Mutations in a minibinder designed against bacterial RNA polymerase subunit sigma-24

Target sequence: MMKFWANTKLWFQQAVDKYQRPLTRYARGILRNLEPAREVVQESFLRLWKNGEVESGNPLRIWLYRTTRNLAIDHLRKEGRMESLSENDEEQLPCPEQMPSEALEKKQASKNIMSEVDSLPAKYQEVLRLKFQEELSYKEISEVTGHSVSHVGVLLHTAILNLRQSLAQSGGRNEG

Starting binder sequence: SKSKEAIDAAEKIAKAAKKAGYIKDEEEESKFLKAVRKYVGNLSEHYLRFSQIGDPAVLEFLAFQFAQRAERLEQ

The predicted pose of the binder on its target:
């Protein structure tokens, strides 16, 4: 026998099923701790519950990631662990070739490269996670973070260059 | 201690679930309480604080989530 309340809130359960794990992964990247990440994600879904249904697809995804990001930043602020997510500390380098190579995307983004990401300034970590871990488009990242689309592109380009430089500095693997 | 707080939280969430109609009989209540205790005991104190707020919307939200988990554990 089907439970009638399940049909009344099906949209909410579908949102939880699809986004709870990705949002927890994302919040954990910001907060560096699983327990506050779970708290933030639970608060995000409570806000969705009170708000009512949001159109599935991109509107819901943007809504949830933006809400989760804002709550995670609020959590950092309350702990006194504020990092400048909006501050721009670009390295001033001669502009080398711009190379978002497919080899880098295929090999390095999916493996132990995340430990190198953890060493970058927070603003670069965020756009890398949203783009490559959470698979948001440039426009979606723009709507979640409040950066312009062109600024998202600059942040991603700079983050990739910093990663390539970090990997080259470590002498590749096993110089030992 | 944390175990008393977790038991109190489970009772409040179960009461909200019954009020909302998510559980109707003793079998459903038993499944629901098992699900709540499994996850409340493993969650941060923030989760316990949510249940202590007493806001009916918060308790109904939690009750719905645990009703869904109870259904999945028995399938």
């Amino acid at each position: 026998m089907m439970k009638f309340w399940a049909n009344t809130k099906l949209w909410f359960q579908q949102a939880v099923d699809k986004y709870q794990r990705p949002l927890t992964r994302y919040a954990r990247g910001i907060l560096r701790n699983l327990e506050p990440a779970r708290e933030v994600v639970q608060e995000s879904f409570l806000r969705l519950w009170k708000n009512g249904e949001v159109e599935s697809g991109n509107p819901l995804r943007i809504w949830l990631y933006r809400t989760t990001r804002n709550l995670a930043i609020d959590h950092l602020r309350k702990e006194g662990r504020m990092e400048s997510l909006s501050e721009n500390d670009e390295e001033q380098l001669p502009c080398p070739e711009q190379m978002p190579s497919e080899a880098l995307e295929k090999k390095q983004a999916s493996k132990n490269i995340m430990s190198e990401v953890d060493s970058l300034p927070a603003k670069y970590q965020e756009v890398l996670r949203l783009k490559f871990q959470e698979e948001l488009s440039y426009k979606e990242i723009s709507e979640v973070t409040g950066h312009s689309v062109s600024h998202v592109g600059v942040l991603l380009h700079t983050a990739i260059l910093n990663l390539r430089q970090s990997l080259a500095q470590s002498g590749g693997r096993n110089e030992g | 201690s944390k175990s008393k707080e977790a038991i109190d939280a489970a009772e409040k969430i179960a009461k909200a679930a019954k009020k909302a109609g998510y559980i109707k009989d003793e079998e459903e209540e038993s499944k629901f309480l098992k699900a709540v205790r499994k996850y409340v005991g493993n969650l941060s104190e923030h989760y316990l604080r949510f249940s202590q707020i007493g806001d009916p919307a918060v308790l109904e939200f939690l009750a719905f989530q645990f009703a869904q988990r109870a259904e999945r554990l028995e399938q």

The site lay near the target's amino terminus, where two helices presented Trp5, Phe12, Phe45, Leu46 and Trp49. Around this hydrophobic surface were the basic Lys3, Lys9, Arg38 and Lys50, the acidic Asp17, Glu39 and Glu43, and the neutral Gln13 and Gln42. The starting binder laid its fourth helix across the hydrophobic residues and its third beside target Glu39 and Gln42. All structures and changes in binding described here were computed, and none was checked by experiment. Each design added mutations to the incumbent, the best binder up to that point, and was compared with it.

The first design was Y22H+F64V. Binder Tyr22 had rested on target Trp5, and binder Phe64 on target Trp5, Lys9, Phe12, Gln13 and Trp49. The pair was predicted to impair binding, and no reliable pose emerged. Valine probably covered too little of the surface spanned by the ring, although either mutation could have been responsible.

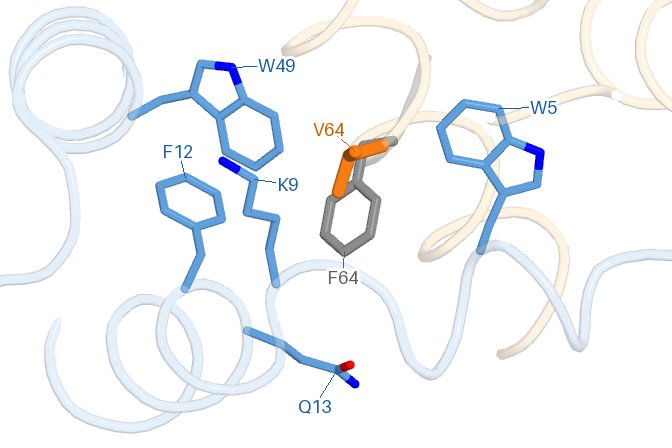
F64V beside target Trp5, Phe12 and Trp49, with the old side chain in gray, the new one in orange and target residues in blue. The close-ups each come from a single predicted structure, whose polar contacts are dashed; the text counts only contacts that most of the models share.

F61Y+F64L changed binder Phe64 and its neighbor Phe61, which had contacted target Phe12, Gln42, Phe45, Leu46 and Trp49. The modelled interaction got weaker, with the binder's placement uncertain. Tyrosine may have brought a hydroxyl into greasy surroundings, while leucine lacked a flat face to set against the target's rings.

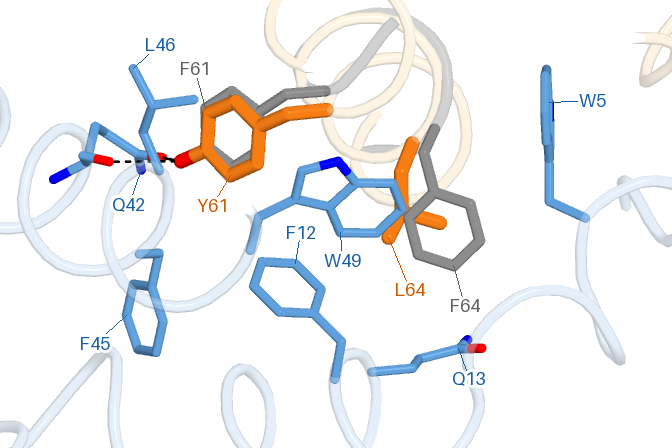
F61Y and F64L with target Trp5, Phe12, Phe45, Leu46 and Trp49.

In H46F+A57V, the binder residues replaced had touched target Glu39 and Lys50, respectively. The result was a predicted loss, without a dependable structure. Both mutations added hydrophobic bulk next to charged groups, plausibly a poor match.

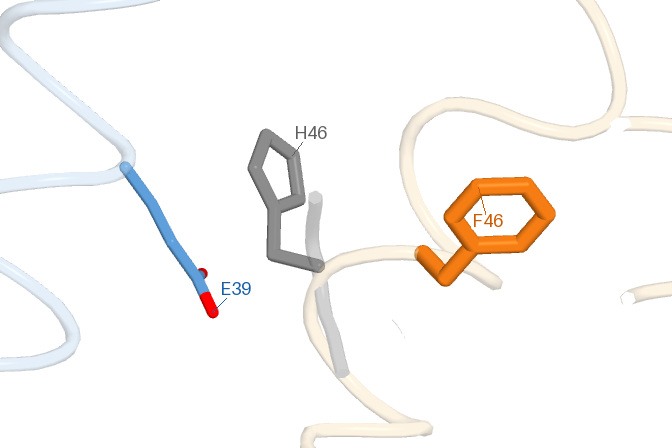
H46F next to target Glu39.

A35L+F61M combined a second-helix position that had no steady target contact with another change to binder Phe61, amid the target's hydrophobic residues. It was predicted to improve binding and became the incumbent. Binder Leu35 stayed clear of the target, while Met61 kept target Phe12, Leu46 and Trp49 but gave up Gln42 and Phe45. Binder His46, Gln65 and Arg72 gained contacts with target Arg38, Phe12 and Gln13, respectively. Flexible methionine may have let the helix settle better, though an effect of Leu35 on the binder's fold could not be excluded.

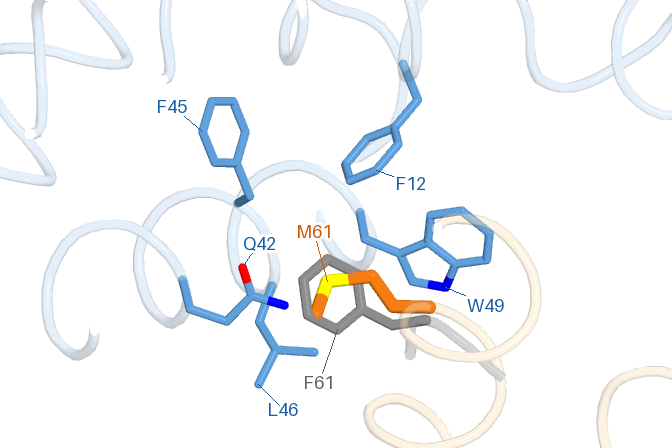
F61M among target Phe12, Gln42, Phe45, Leu46 and Trp49.

F64S+E71N replaced the binder ring lying among target Trp5, Phe12 and Trp49, together with a glutamate that lay against target Lys3. Affinity was expected to fall sharply, and the complex could not be modelled with confidence. Serine presumably left the aromatic surface uncovered, and asparagine removed a favorable charge near the lysine.

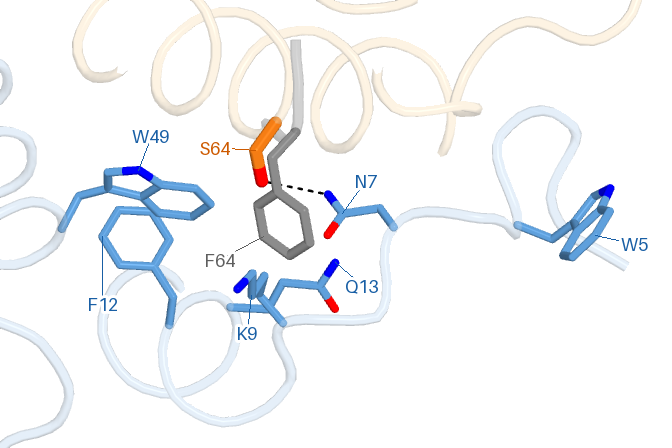
F64S with target Trp5, Lys9, Phe12, Gln13 and Trp49.

G21N+Q65Y altered a binder loop glycine with no stable target contact and a glutamine touching target Phe12. Predicted binding weakened, and no clear pose was found. Tyrosine may have been too bulky there, or the loop may have needed glycine's backbone freedom.

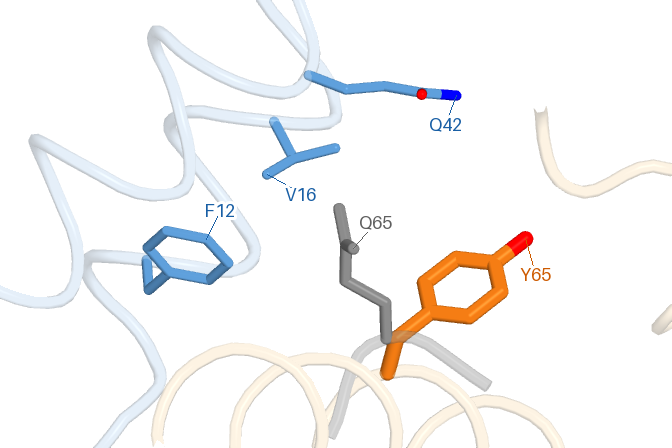
Q65Y near target Phe12, Val16 and Gln42.

S51A+M61F changed binder Ser51, which did not steadily touch the target, and restored phenylalanine in place of Met61, which met target Phe12, Leu46 and Trp49. This was expected to reduce affinity. No trustworthy pose was available, but the loss was consistent with methionine having contributed to the earlier gain.

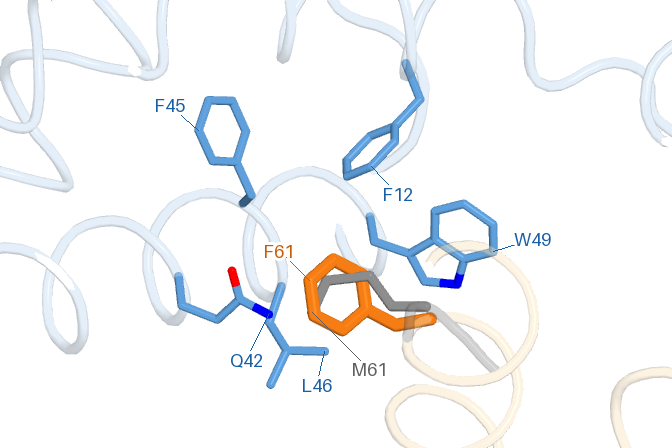
M61F among target Phe12, Phe45, Leu46 and Trp49.

Q65P+Q68V replaced binder glutamines that had contacted target Phe12 (Gln65) and target Trp5 and Gln13 (Gln68). A large predicted loss followed, and the binding geometry was unresolved. Proline, which cannot donate a backbone hydrogen bond, probably disrupted the fourth helix and obscured any effect of the valine.

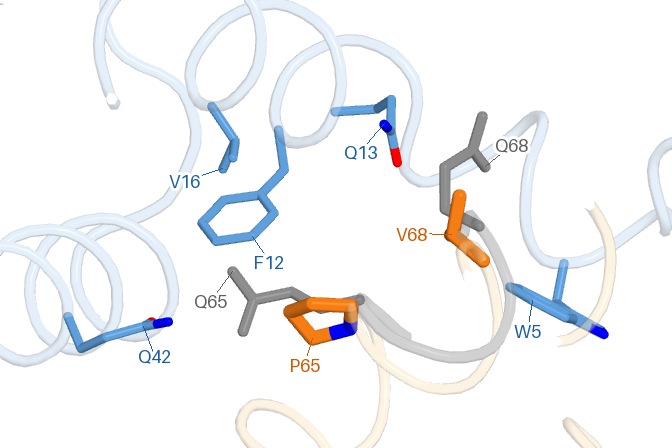
Q65P and Q68V with target Trp5, Phe12 and Gln13.

In F50N+E71F, binder Phe50 had lain against target Gln42, Glu43 and Leu46, and binder Glu71 against target Lys3. The modelled interaction became much weaker and lacked a credible pose. Asparagine may have been too short to reach across, and phenylalanine offered the lysine no opposite charge.

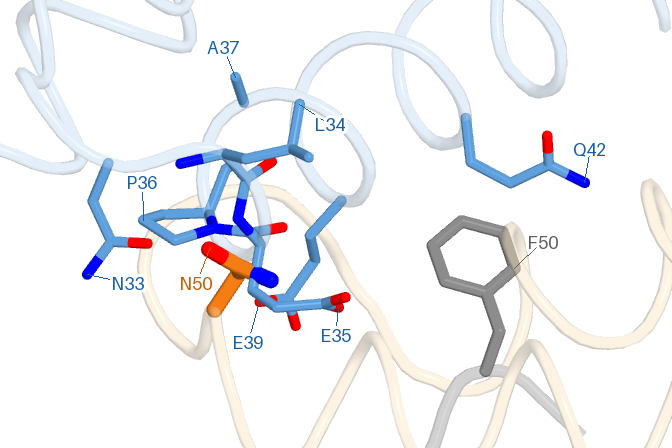
F50N, with the variant laid onto the earlier design's pose, shown with target residues including Glu39 and Gln42.

G21A+E71D paired the binder's loop glycine, which lacked a steady contact, with a shortening of the glutamate beside target Lys3. It was predicted to impair binding severely, leaving the pose in doubt. The negative charge was preserved, so glutamate's reach or helix propensity may have mattered, unless the loss came from the glycine.

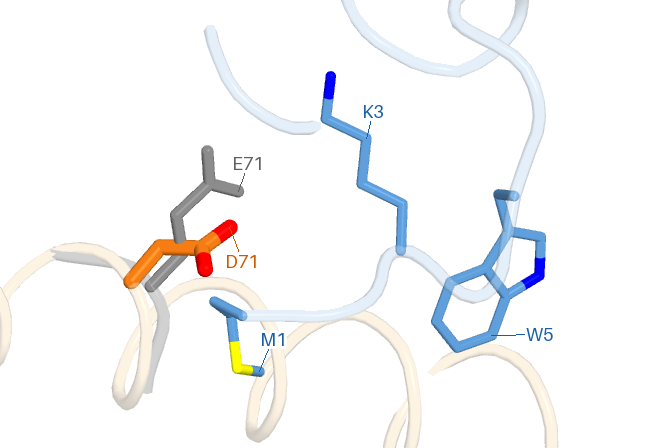
E71D near target Met1, Lys3 and Trp5.

A57I+Q65Y enlarged the binder residues touching target Lys50 and Phe12, respectively. Expected affinity dropped steeply, with no settled placement. As with the earlier valine at 57 and tyrosine at 65, crowding was a plausible cause, but neither position was changed alone.

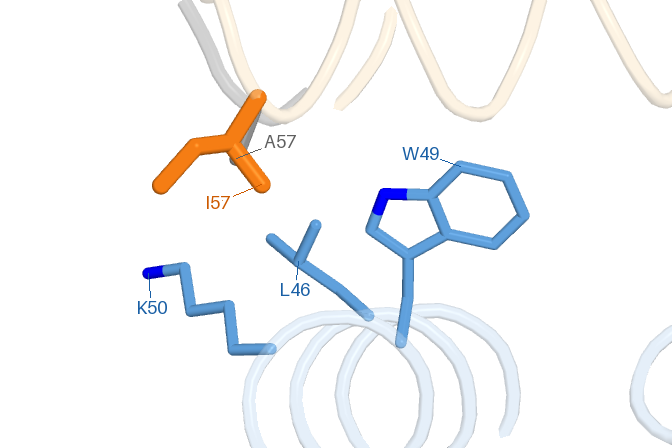
A57I beside target Leu46, Trp49 and Lys50.

R49N+M61E replaced binder Arg49, salt-bridged to target Glu39, and binder Met61, nestled against target Phe12, Leu46 and Trp49. The predicted loss was large, and no convincing complex formed. Burying a carboxylate among hydrophobic residues was probably costly, and asparagine could not keep the salt bridge.

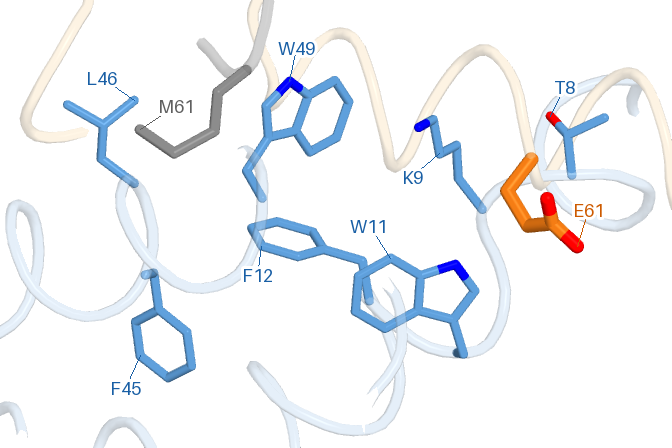
M61E, with the variant laid onto the earlier design's pose, near target Phe12, Phe45, Leu46 and Trp49.

Y47L+Q68V changed binder Tyr47, which only grazed target Gln42, and binder Gln68, which rested on target Trp5 and Gln13. This design was expected to enhance affinity greatly and became the incumbent. Both new residues kept the same partners, and binder Met61 gained target Phe45. Valine may have suited the tryptophan's face better than a polar amide, but the contacts did little to explain the size of the gain, and Leu47 may have shared in it. The result also pointed to proline as the problem in Q65P+Q68V.

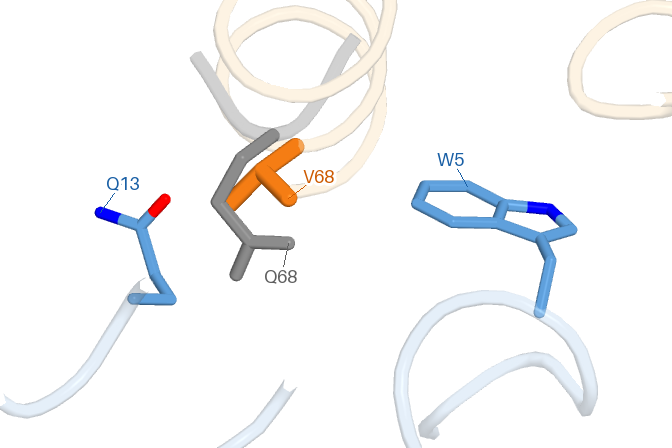
Q68V beside target Trp5 and Gln13.

F50Y+E60R altered binder Phe50, then on target Gln42 and Leu46, and binder Glu60, on target Trp49. The modelled interaction got weaker. Arg60 still touched the tryptophan, but Tyr50 had no steady partner. Binder Asn42 and Ser44 gained backbone hydrogen bonds to target Gln42, and Ser44 met target Glu39, while binder His46, Arg49 and Met61 lost target Arg38, Glu39 and Phe45, respectively. The new bonds apparently did not make up for the lost packing and salt bridge.

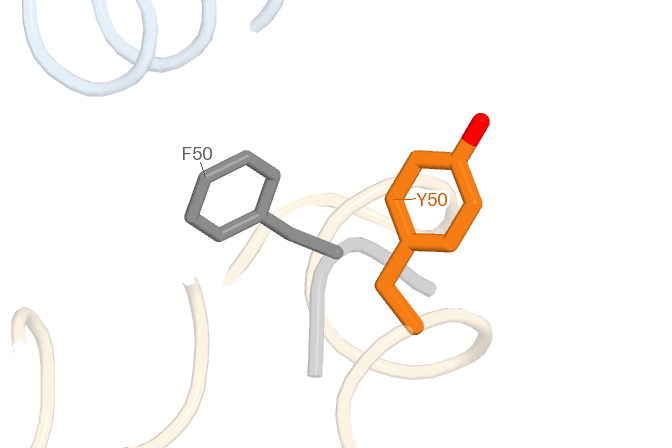
F50Y, with the old binder laid onto the new pose and no target residue close enough to be drawn.

E28D+M61L shortened binder Glu28, salt-bridged to target Lys3, and replaced binder Met61, which touched target Phe12, Phe45, Leu46 and Trp49. It was predicted to impair binding. The pose shifted, Asp28 no longer held the lysine, and Leu61 kept the methionine's partners except Phe45. Binder Ser44 engaged target Glu39 and Gln42, but binder His46, Arg49 and Phe50 lost target Arg38, Glu39 and Gln42, respectively. Both replacements may simply have lacked reach.

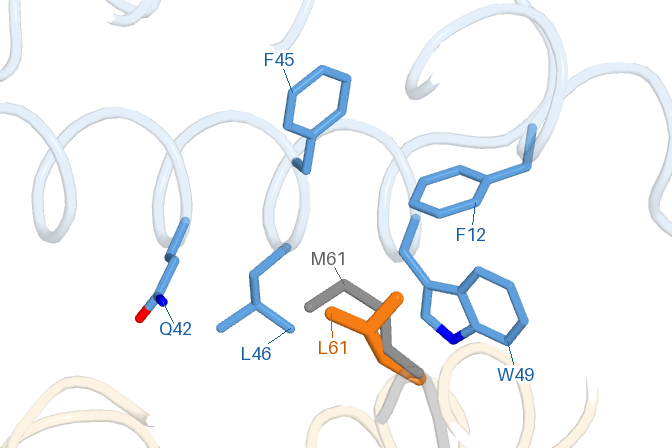
M61L among target Phe12, Phe45, Leu46 and Trp49.

F64H+Q65L replaced the binder ring spanning target Trp5, Lys9, Phe12, Gln13 and Trp49, and the adjacent glutamine on target Phe12. Predicted binding was essentially unchanged, so the incumbent stood. In a shifted pose, His64 lost Trp5, kept Lys9, Phe12 and Trp49, and hydrogen-bonded to Gln13, while Leu65 stayed on Phe12. The third helix lost the same contacts as in the preceding design, as binder Asn42 gained backbone hydrogen bonds to target Arg38 and Gln42 and binder Ser44 met target Glu39. Histidine's flat ring may have preserved packing that valine, leucine and serine could not.

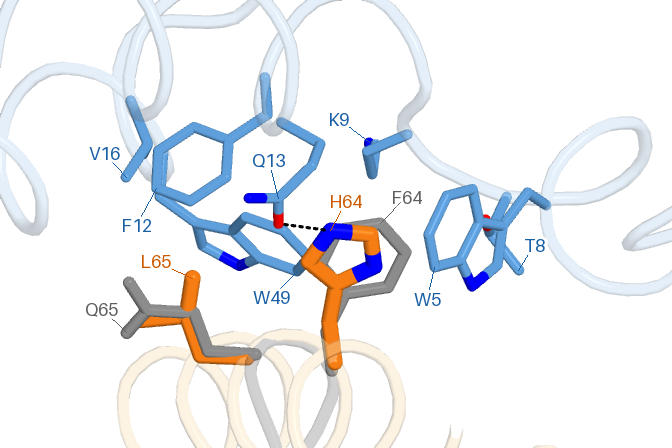
F64H and Q65L with target Trp5, Lys9, Phe12, Gln13 and Trp49.

H46K+F50R replaced binder His46, on target Arg38 and Glu39, and binder Phe50, on target Gln42 and Leu46. The outcome was a predicted gain, and this design became the incumbent. Both new residues formed salt bridges with target Glu43, and binder Ser44 touched target Glu39 and hydrogen-bonded to target Gln42. These additions apparently outweighed Arg50's closeness to the like-charged target Lys50, the loss of salt bridges from binder Arg49 and Asp55 to target Glu39 and Lys50, and binder Met61's separation from target Phe45.

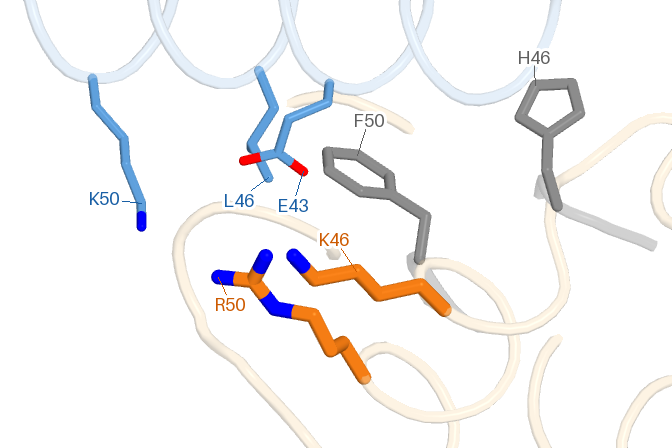
H46K and F50R, with the old binder laid onto the new pose, near target Glu43, Leu46 and Lys50.

M61F+V68Q restored the starting residues in place of binder Met61, on target Phe12, Leu46 and Trp49, and binder Val68, on target Trp5 and Gln13. The reversion was expected to reduce affinity. Phe61 added target Phe45 and Gln68 hydrogen-bonded to target Gln13, but binder Ser44 lost a hydrogen bond to target Gln42 and binder Gln65 left target Phe12. Extra contacts at the mutated positions may thus have come at the expense of fit nearby.

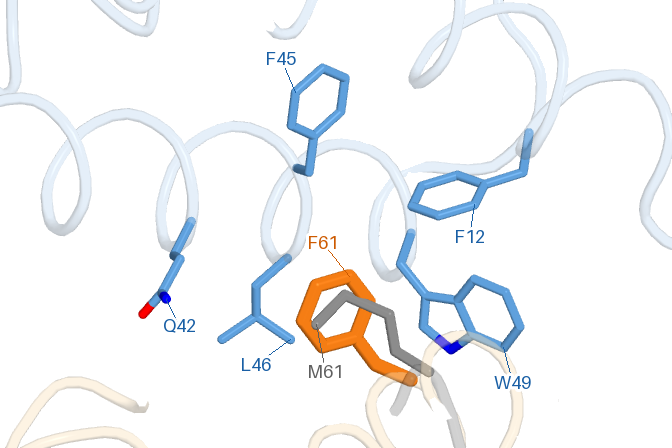
M61F with target Phe12, Gln42, Phe45, Leu46 and Trp49.

The best design overall carried A35L+H46K+Y47L+F50R+F61M+Q68V. It had a confidently modelled interface and was predicted to bind far more strongly than the starting binder.

Final binder sequence: SKSKEAIDAAEKIAKAAKKAGYIKDEEEESKFLKLVRKYVGNLSEKLLRRSQIGDPAVLEMLAFQFAVRAERLEQ

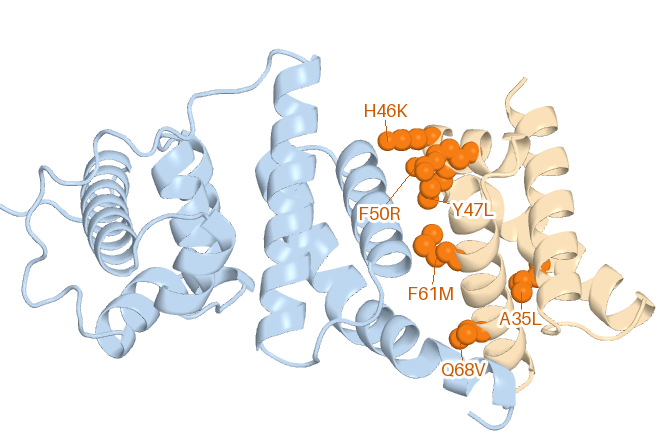
The final complex, with the target in pale blue, the binder in pale orange and side chains that differ from the start as orange spheres.

Because mutations came in pairs, preferences at single positions remained inferences. The predictions favored a fourth helix covering target Trp5, Phe12, Leu46 and Trp49, with flexible, hydrophobic methionine at binder position 61, a flat ring at 64 and compact valine at 68. Position 57 fared best as alanine, and 65 accepted glutamine or, alongside His64, leucine. At the polar edge, they favored long basic side chains at binder positions 46 and 50 facing target Glu43, leucine at 47 and serine at 44 beside target Gln42, and full-length glutamates at 28 and 71 toward target Lys3. They disfavored designs with a charge or an aromatic ring in place of Met61, a non-aromatic residue at 64, proline or tyrosine at 65, added bulk at 57, or a replacement for the loop's Gly21.